Binder design against an AIG2-like gamma-glutamylcyclotransferase domain protein from Oscillatoriales

Target sequence: MLTKIFVYGTLKPGECNYYRYCEGKVIKAEEAIAFGQLFHLSELGYPGMTLGQGKVHGVVLSFTDPNIFQSIDVLEGYDPNRPPEANEYNRQQIEVYTVTGISLGLVWTYIMTPQRVSLRGGVFLPEGIWCVPTNEQTIE

Starting minibinder, 85 residues: QEYYNRPLFKRAMIKFDQYLRYLEKNGEFETEEELMKRVEKFLKAFKEIVKEQGGEELDARMVEIFVEKLRKTLERFWKRYLERQ

Folding the sequences together gives this model.
Amino acid sequence: MLTKIFVYGTLKPGECNYYRYCEGKVIKAEEAIAFGQLFHLSELGYPGMTLGQGKVHGVVLSFTDPNIFQSIDVLEGYDPNRPPEANEYNRQQIEVYTVTGISLGLVWTYIMTPQRVSLRGGVFLPEGIWCVPTNEQTIE
Amino acid sequence: QEYYNRPLFKRAMIKFDQYLRYLEKNGEFETEEELMKRVEKFLKAFKEIVKEQGGEELDARMVEIFVEKLRKTLERFWKRYLERQ
């Protein structure tokens, strides 16, 4: 049984947290679309997704080990024993689709409430794509 | 006392590194003063997040200790940034 997560921000392949948390553990990565709205939180430097009718572009990452949530939940500020309004994101299953519109079924996703997006000064991304511009190669 | 082993503090270190990379890639500062203003906004926002998640006993004292550690990380980041200019 595979564990699947729809990621739309810093956990995407090529982004910093993919290498910290996912590299070497992902057996499949597939571009995908979920329904919702995507925002950039400029004061924090990362995105948030709300549920809704828009489109959010991301990647479904497949893992064989469900324990990956032990670390990723901490990264995302999610604790199932904490009131949902106190979490930064809440992890829930939503329907996710291939780029051609075929359902991938229910997939785990980290969702931010509209109220929290507003509190953090979220800037709507009408294309539903979060990408940090890169002008130069990192020397590190 | 090992405050830095708590999941909340490990998350904070990662989010701060992520934020500094974001600022540099997006050209959000040219001077140390501009960088510090951006970082102050981040720290204010992050303190609110920690309060919401850590409860009363964790957010006051532990956040301030952690902020001081983040300032040292910022000093190293600025020096490396200047070396790359």

The target site combines helical residues (including N17, R20, V74, L75, R116 and R120), strand residues (H40, G45, Y46) and loops (including S42 to L44, R82, E88 and the stretch from V132 to E136). The binder meets it with helices 1 and 2. All structures and binding effects here come from computation, and none has been measured. Each mutant is compared with the parent, the best design up to that point.

Mutant 1. Engineered into the parent, D17T and Q18F are predicted to loosen binding greatly. In helix 1, D17 forms a salt bridge with target R20, while Q18 hydrogen-bonds to target N17 and rests against T10 and C16. Threonine lacks the charge and phenylalanine the amide, so either loss could matter. The mutant cannot be placed reliably on the target and is dropped.

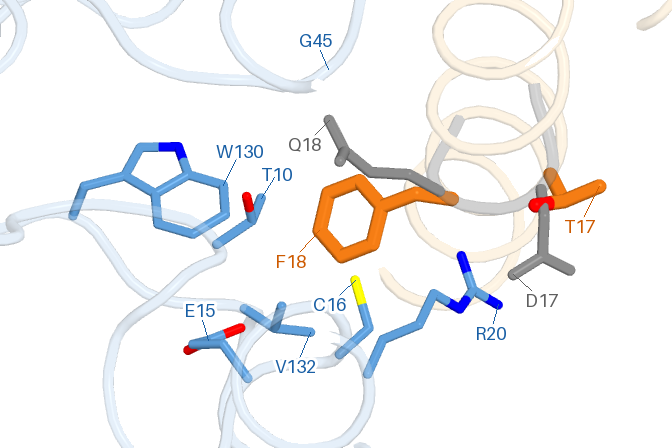
D17T and Q18F near target T10, C16 and R20, with old side chains in gray, new ones in orange and target residues in blue. Dashes in these pictures mark polar contacts in a single prediction; only those that persist from model to model count as bonds in the text.

Mutant 2. With I49R, predicted binding suffers badly. I49, in helix 2, nestles against target L44, E88 and R120. No dependable complex emerges for the mutant. Arginine might pair with target E88, but it probably serves L44 poorly and brings like charge near R120. The parent stays.

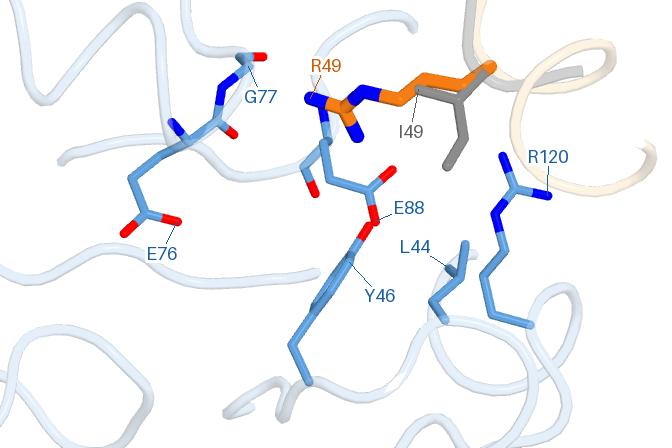
I49R, overlaid on the parent's pose, near target L44, E88 and R120.

Mutant 3. If Q18L and R80K are applied, binding is expected to fall steeply. Leucine is close to glutamine in size but cannot hydrogen-bond to target N17. R80, in binder helix 3, has no lasting target contact, so suspicion falls on position 18, though the mutant's placement is too uncertain to confirm this. Neither swap is kept.

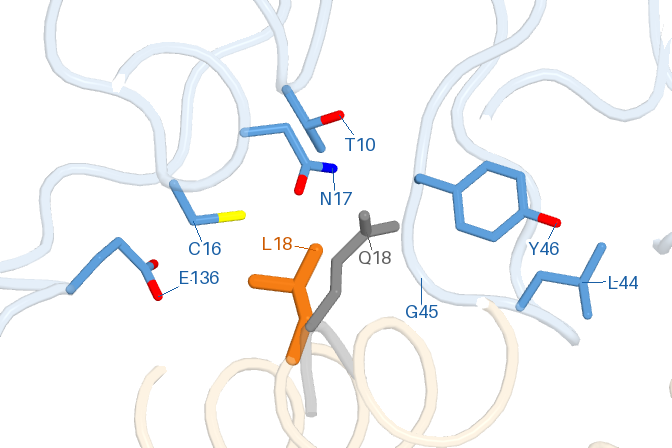
Q18L near target T10, C16 and N17.

Mutant 4. The I14R, K15F variant is predicted to be far less able to bind. In helix 1, I14 lies against target R20 and Y21, and K15 against target Y46 and L75. Arginine may be repelled by target R20, and a rigid phenyl ring may not fit where the flexible lysine does. The model settles on no clear arrangement, and the pair is discarded.

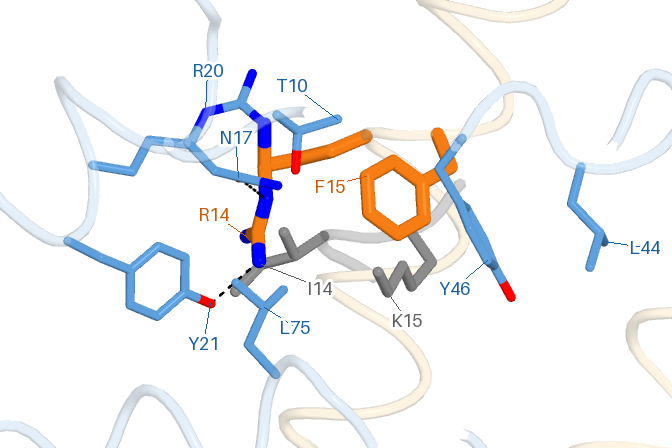
I14R and K15F near target R20, Y21, Y46 and L75.

Mutant 5. Y19H with I49Y strongly disfavors modelled binding. Y19, in helix 1, covers target E43 and L44, so both swaps alter the surroundings of L44. Histidine offers less nonpolar surface, while tyrosine may be too bulky for position 49. With no trustworthy structure, these remain guesses. The parent stands.

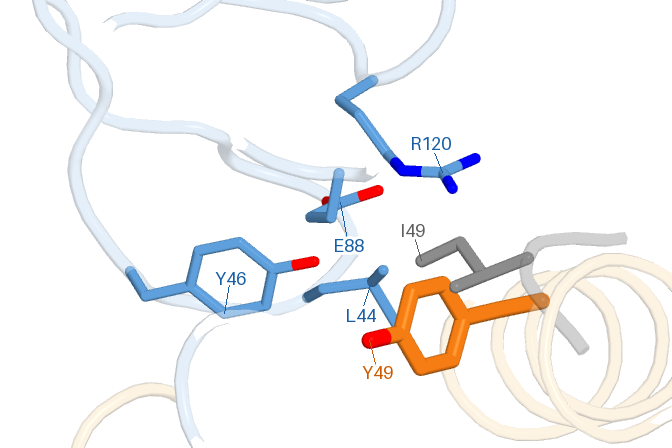
I49Y near target L44, Y46, E88 and R120.

Mutant 6. Introducing R11P and E52L is predicted to weaken binding sharply. R11 hydrogen-bonds to the backbone of target V74 and L75, and E52, in helix 2, forms salt bridges with target R116 and R120. Neither replacement can make those bonds, and proline may also distort helix 1. The binding mode becomes uncertain, and both are set aside.

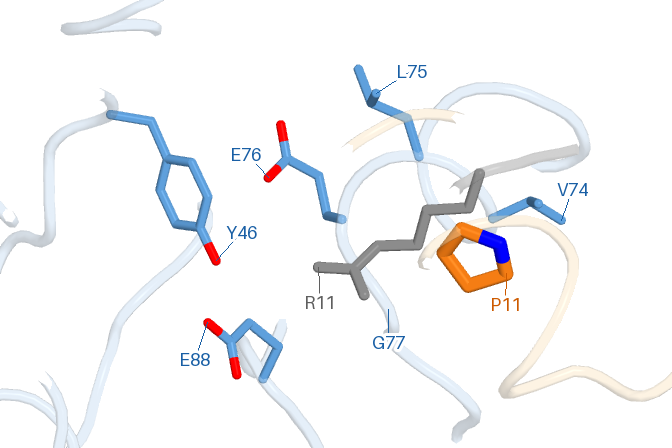
R11P near target V74, L75 and G77.

Mutant 7. Under K25I, predicted binding is essentially unaffected. Late in helix 1, K25 only grazes target P133, N135 and T138. Isoleucine settles against target V132 and P133, a reasonable nonpolar match, yet the closer contact brings no clear benefit. K25 remains.

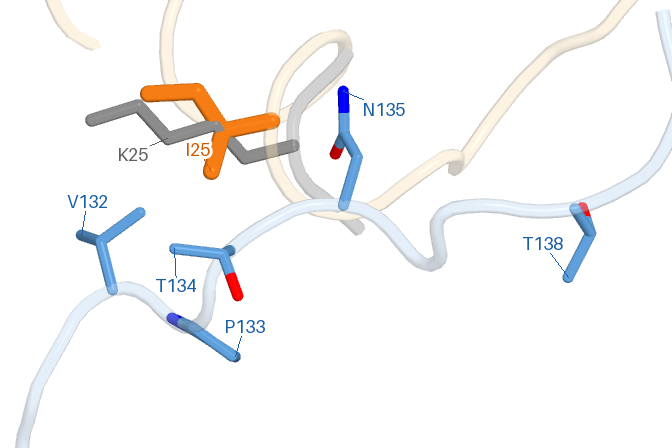
K25I near target V132, P133, N135 and T138.

Mutant 8. If Y19R is applied, binding is expected to go down. Arginine could in principle pair with target E43, but the mutant yields no convincing complex. The broad tyrosine ring apparently suits target E43 and L44 better than a flexible, charged chain does. Y19 is retained.

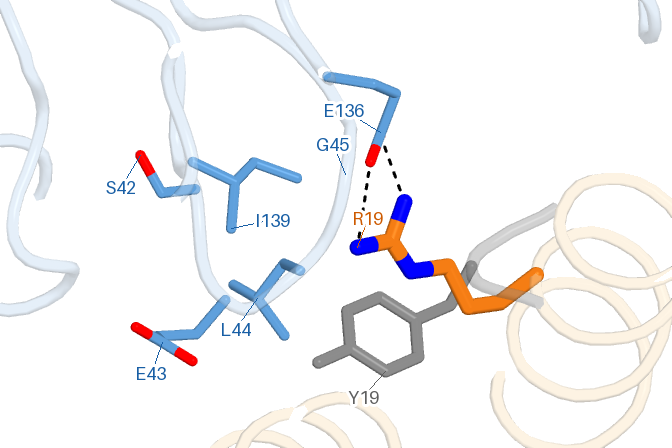
Y19R near target E43, L44 and G45.

Mutant 9. The N26W, I49D variant is computed to bind much more poorly. N26, in helix 1, just brushes target V132 and P133, where tryptophan may lack room. Aspartate at 49 puts charge against target L44 and near E88. The mutant's position is unresolved and the effects cannot be separated, although every replacement of I49 so far accompanies a large predicted loss. Both are dropped.

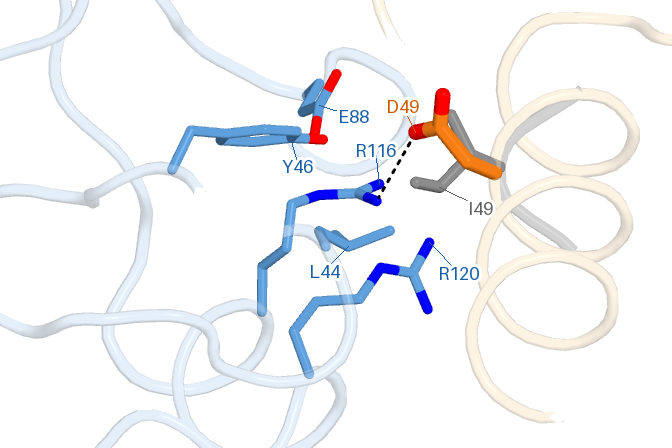
I49D near target L44, E88 and R120.

Mutant 10. F42V with R80Y heavily disfavors predicted binding. F42, in helix 2, leans on target L44, which the shorter valine may not reach. R80 lies outside the steady interface, but an effect on the binder's fold cannot be excluded. No reliable docking results, and the parent is unchanged.

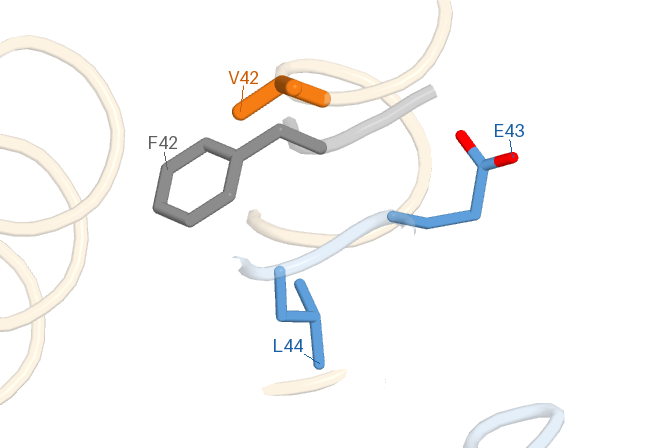
F42V near target E43 and L44.

Mutant 11. Built into the parent, Y22F is predicted to loosen binding. Y22, in helix 1, hydrogen-bonds to target H40 and lies against H40 and G45. The mutant's placement is doubtful, but only the hydroxyl is removed, which suggests that its hydrogen bond matters. Y22 stays.

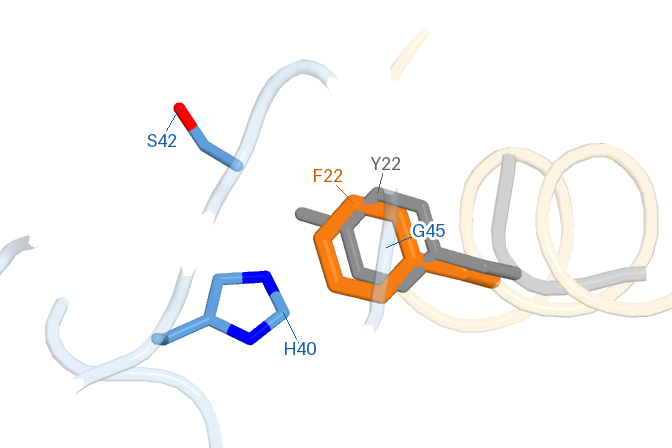
Y22F near target H40, S42 and G45.

Mutant 12. With P7L and K10D, predicted binding improves greatly. P7 touches target V74, whereas L7 has no lasting target contact, nor does position 10 before or after. Binder Y4 gains a hydrogen bond to target R82, while binder R11, K15 and A45 lose packing with target V74, L75 and L44, respectively. These contacts hardly explain the gain. Removing proline may steady helix 1, or aspartate may improve its charge balance, but neither swap is tested alone. This becomes the parent.

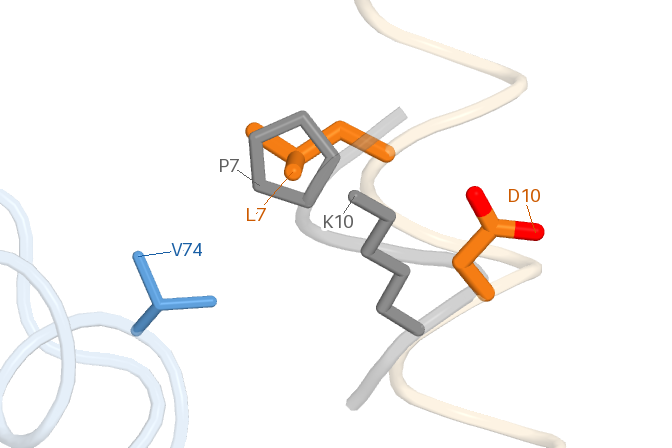
P7L and K10D, shown with target V74.

Mutant 13. If L7I and E52Q are applied, binding is expected to drop a long way. I7 restores contact with target V74, and binder A45 again meets target L44. Q52, however, exchanges the salt bridges to target R116 and R120 for a hydrogen bond to R116. Lost charge is a likely cause, consistent with mutant 6, though isoleucine also favors helices less than leucine does. Neither is adopted.

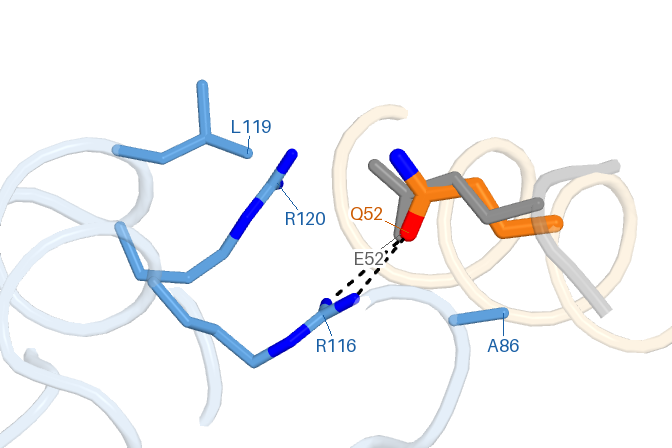
E52Q near target R116, L119 and R120.

Mutant 14. The N26S variant is predicted to be better able to bind. Where asparagine only skims target V132 and P133, serine sits against P133, and binder Y22 gains contact with target V132. A smaller side chain seems to let this loop approach helix 1. S26 joins the parent.

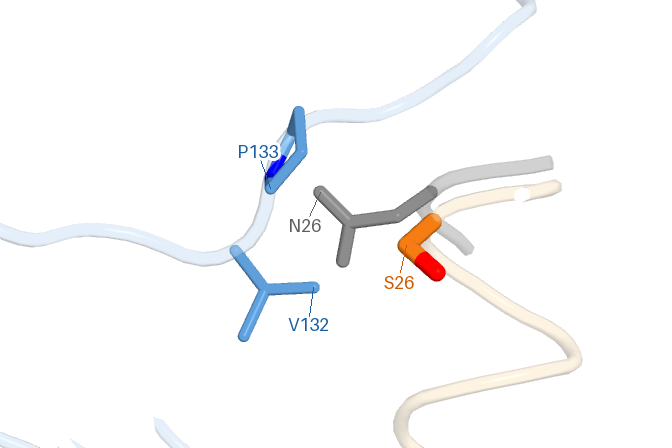
N26S near target V132 and P133.

Mutant 15. Y19H with E48D disfavors modelled binding. H19 hydrogen-bonds to the backbone of target L44 but gives up tyrosine's packing across target E43, L44 and G45. In helix 2, E48 forms a salt bridge with target R120, which the shorter D48 scarcely reaches. Either loss may contribute, and the parent is kept.

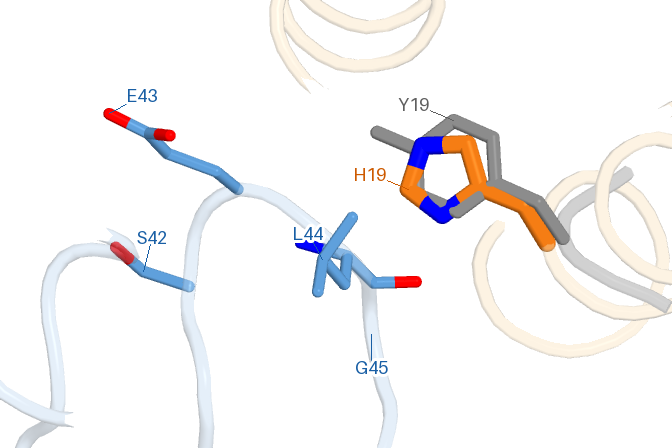
Y19H near target E43, L44 and G45.

Mutant 16. Added to the parent, E28L and A45I are predicted to tighten binding. In the binder loop after helix 1, E28 has no steady contact, while L28 rests on target E136 and removes a possible charge repulsion. In helix 2, A45 hardly reaches target E43, L44 and R120, and I45 fills out against them. Binder D17 regains its salt bridge with target R20, binder Y22 meets target T134, and binder S26 hydrogen-bonds to the T134 backbone. The swaps share the credit and are both kept.

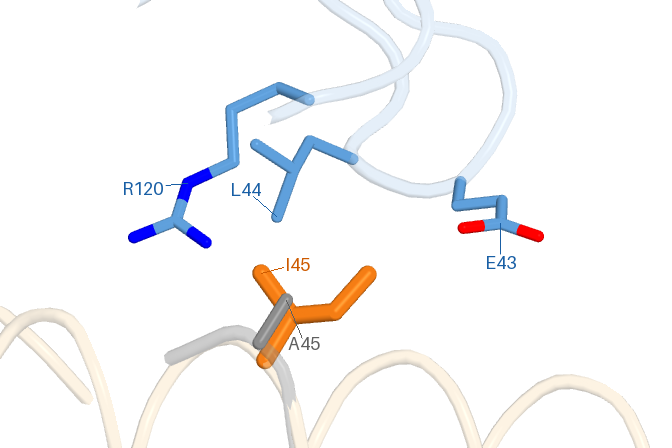
A45I near target E43, L44 and R120.

Mutant 16 is the best design overall, carrying P7L, K10D, N26S, E28L and A45I. It is predicted to bind far better than the start, with a confidently modelled interface.

Final sequence: QEYYNRLLFDRAMIKFDQYLRYLEKSGLFETEEELMKRVEKFLKIFKEIVKEQGGEELDARMVEIFVEKLRKTLERFWKRYLERQ

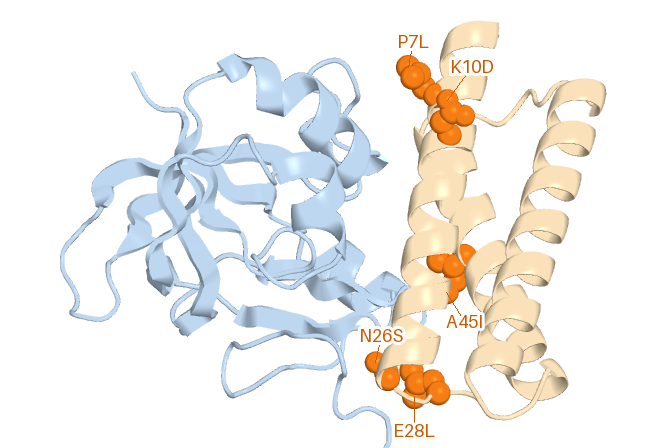
The final complex, with the target in pale blue, the binder in pale orange and side chains that differ from the start as orange spheres.

For this target, the predictions favor a nonpolar collar around target L44, made by binder Y19, F42, I45 and I49. They favor glutamates at binder 48 and 52, facing target R120 and, for 52, also R116. Along helix 1, they favor specific polar partners: R11 for the backbone of target V74 and L75, D17 for target R20, Q18 for target N17 and the Y22 hydroxyl for target H40. Beside the target loop from V132 to E136, they favor a small serine at binder 26 and, with I45, leucine at 28. L7 and D10 are favored as a pair, despite making no steady contact.

The clearest things to avoid, each tested alone, are arginine at binder 19 or 49 and loss of the hydroxyl at 22. Paired swaps also caution against shortening or neutralizing the helix 2 glutamates, shrinking F42, making position 18 nonpolar, or disturbing R11, I14 and K15.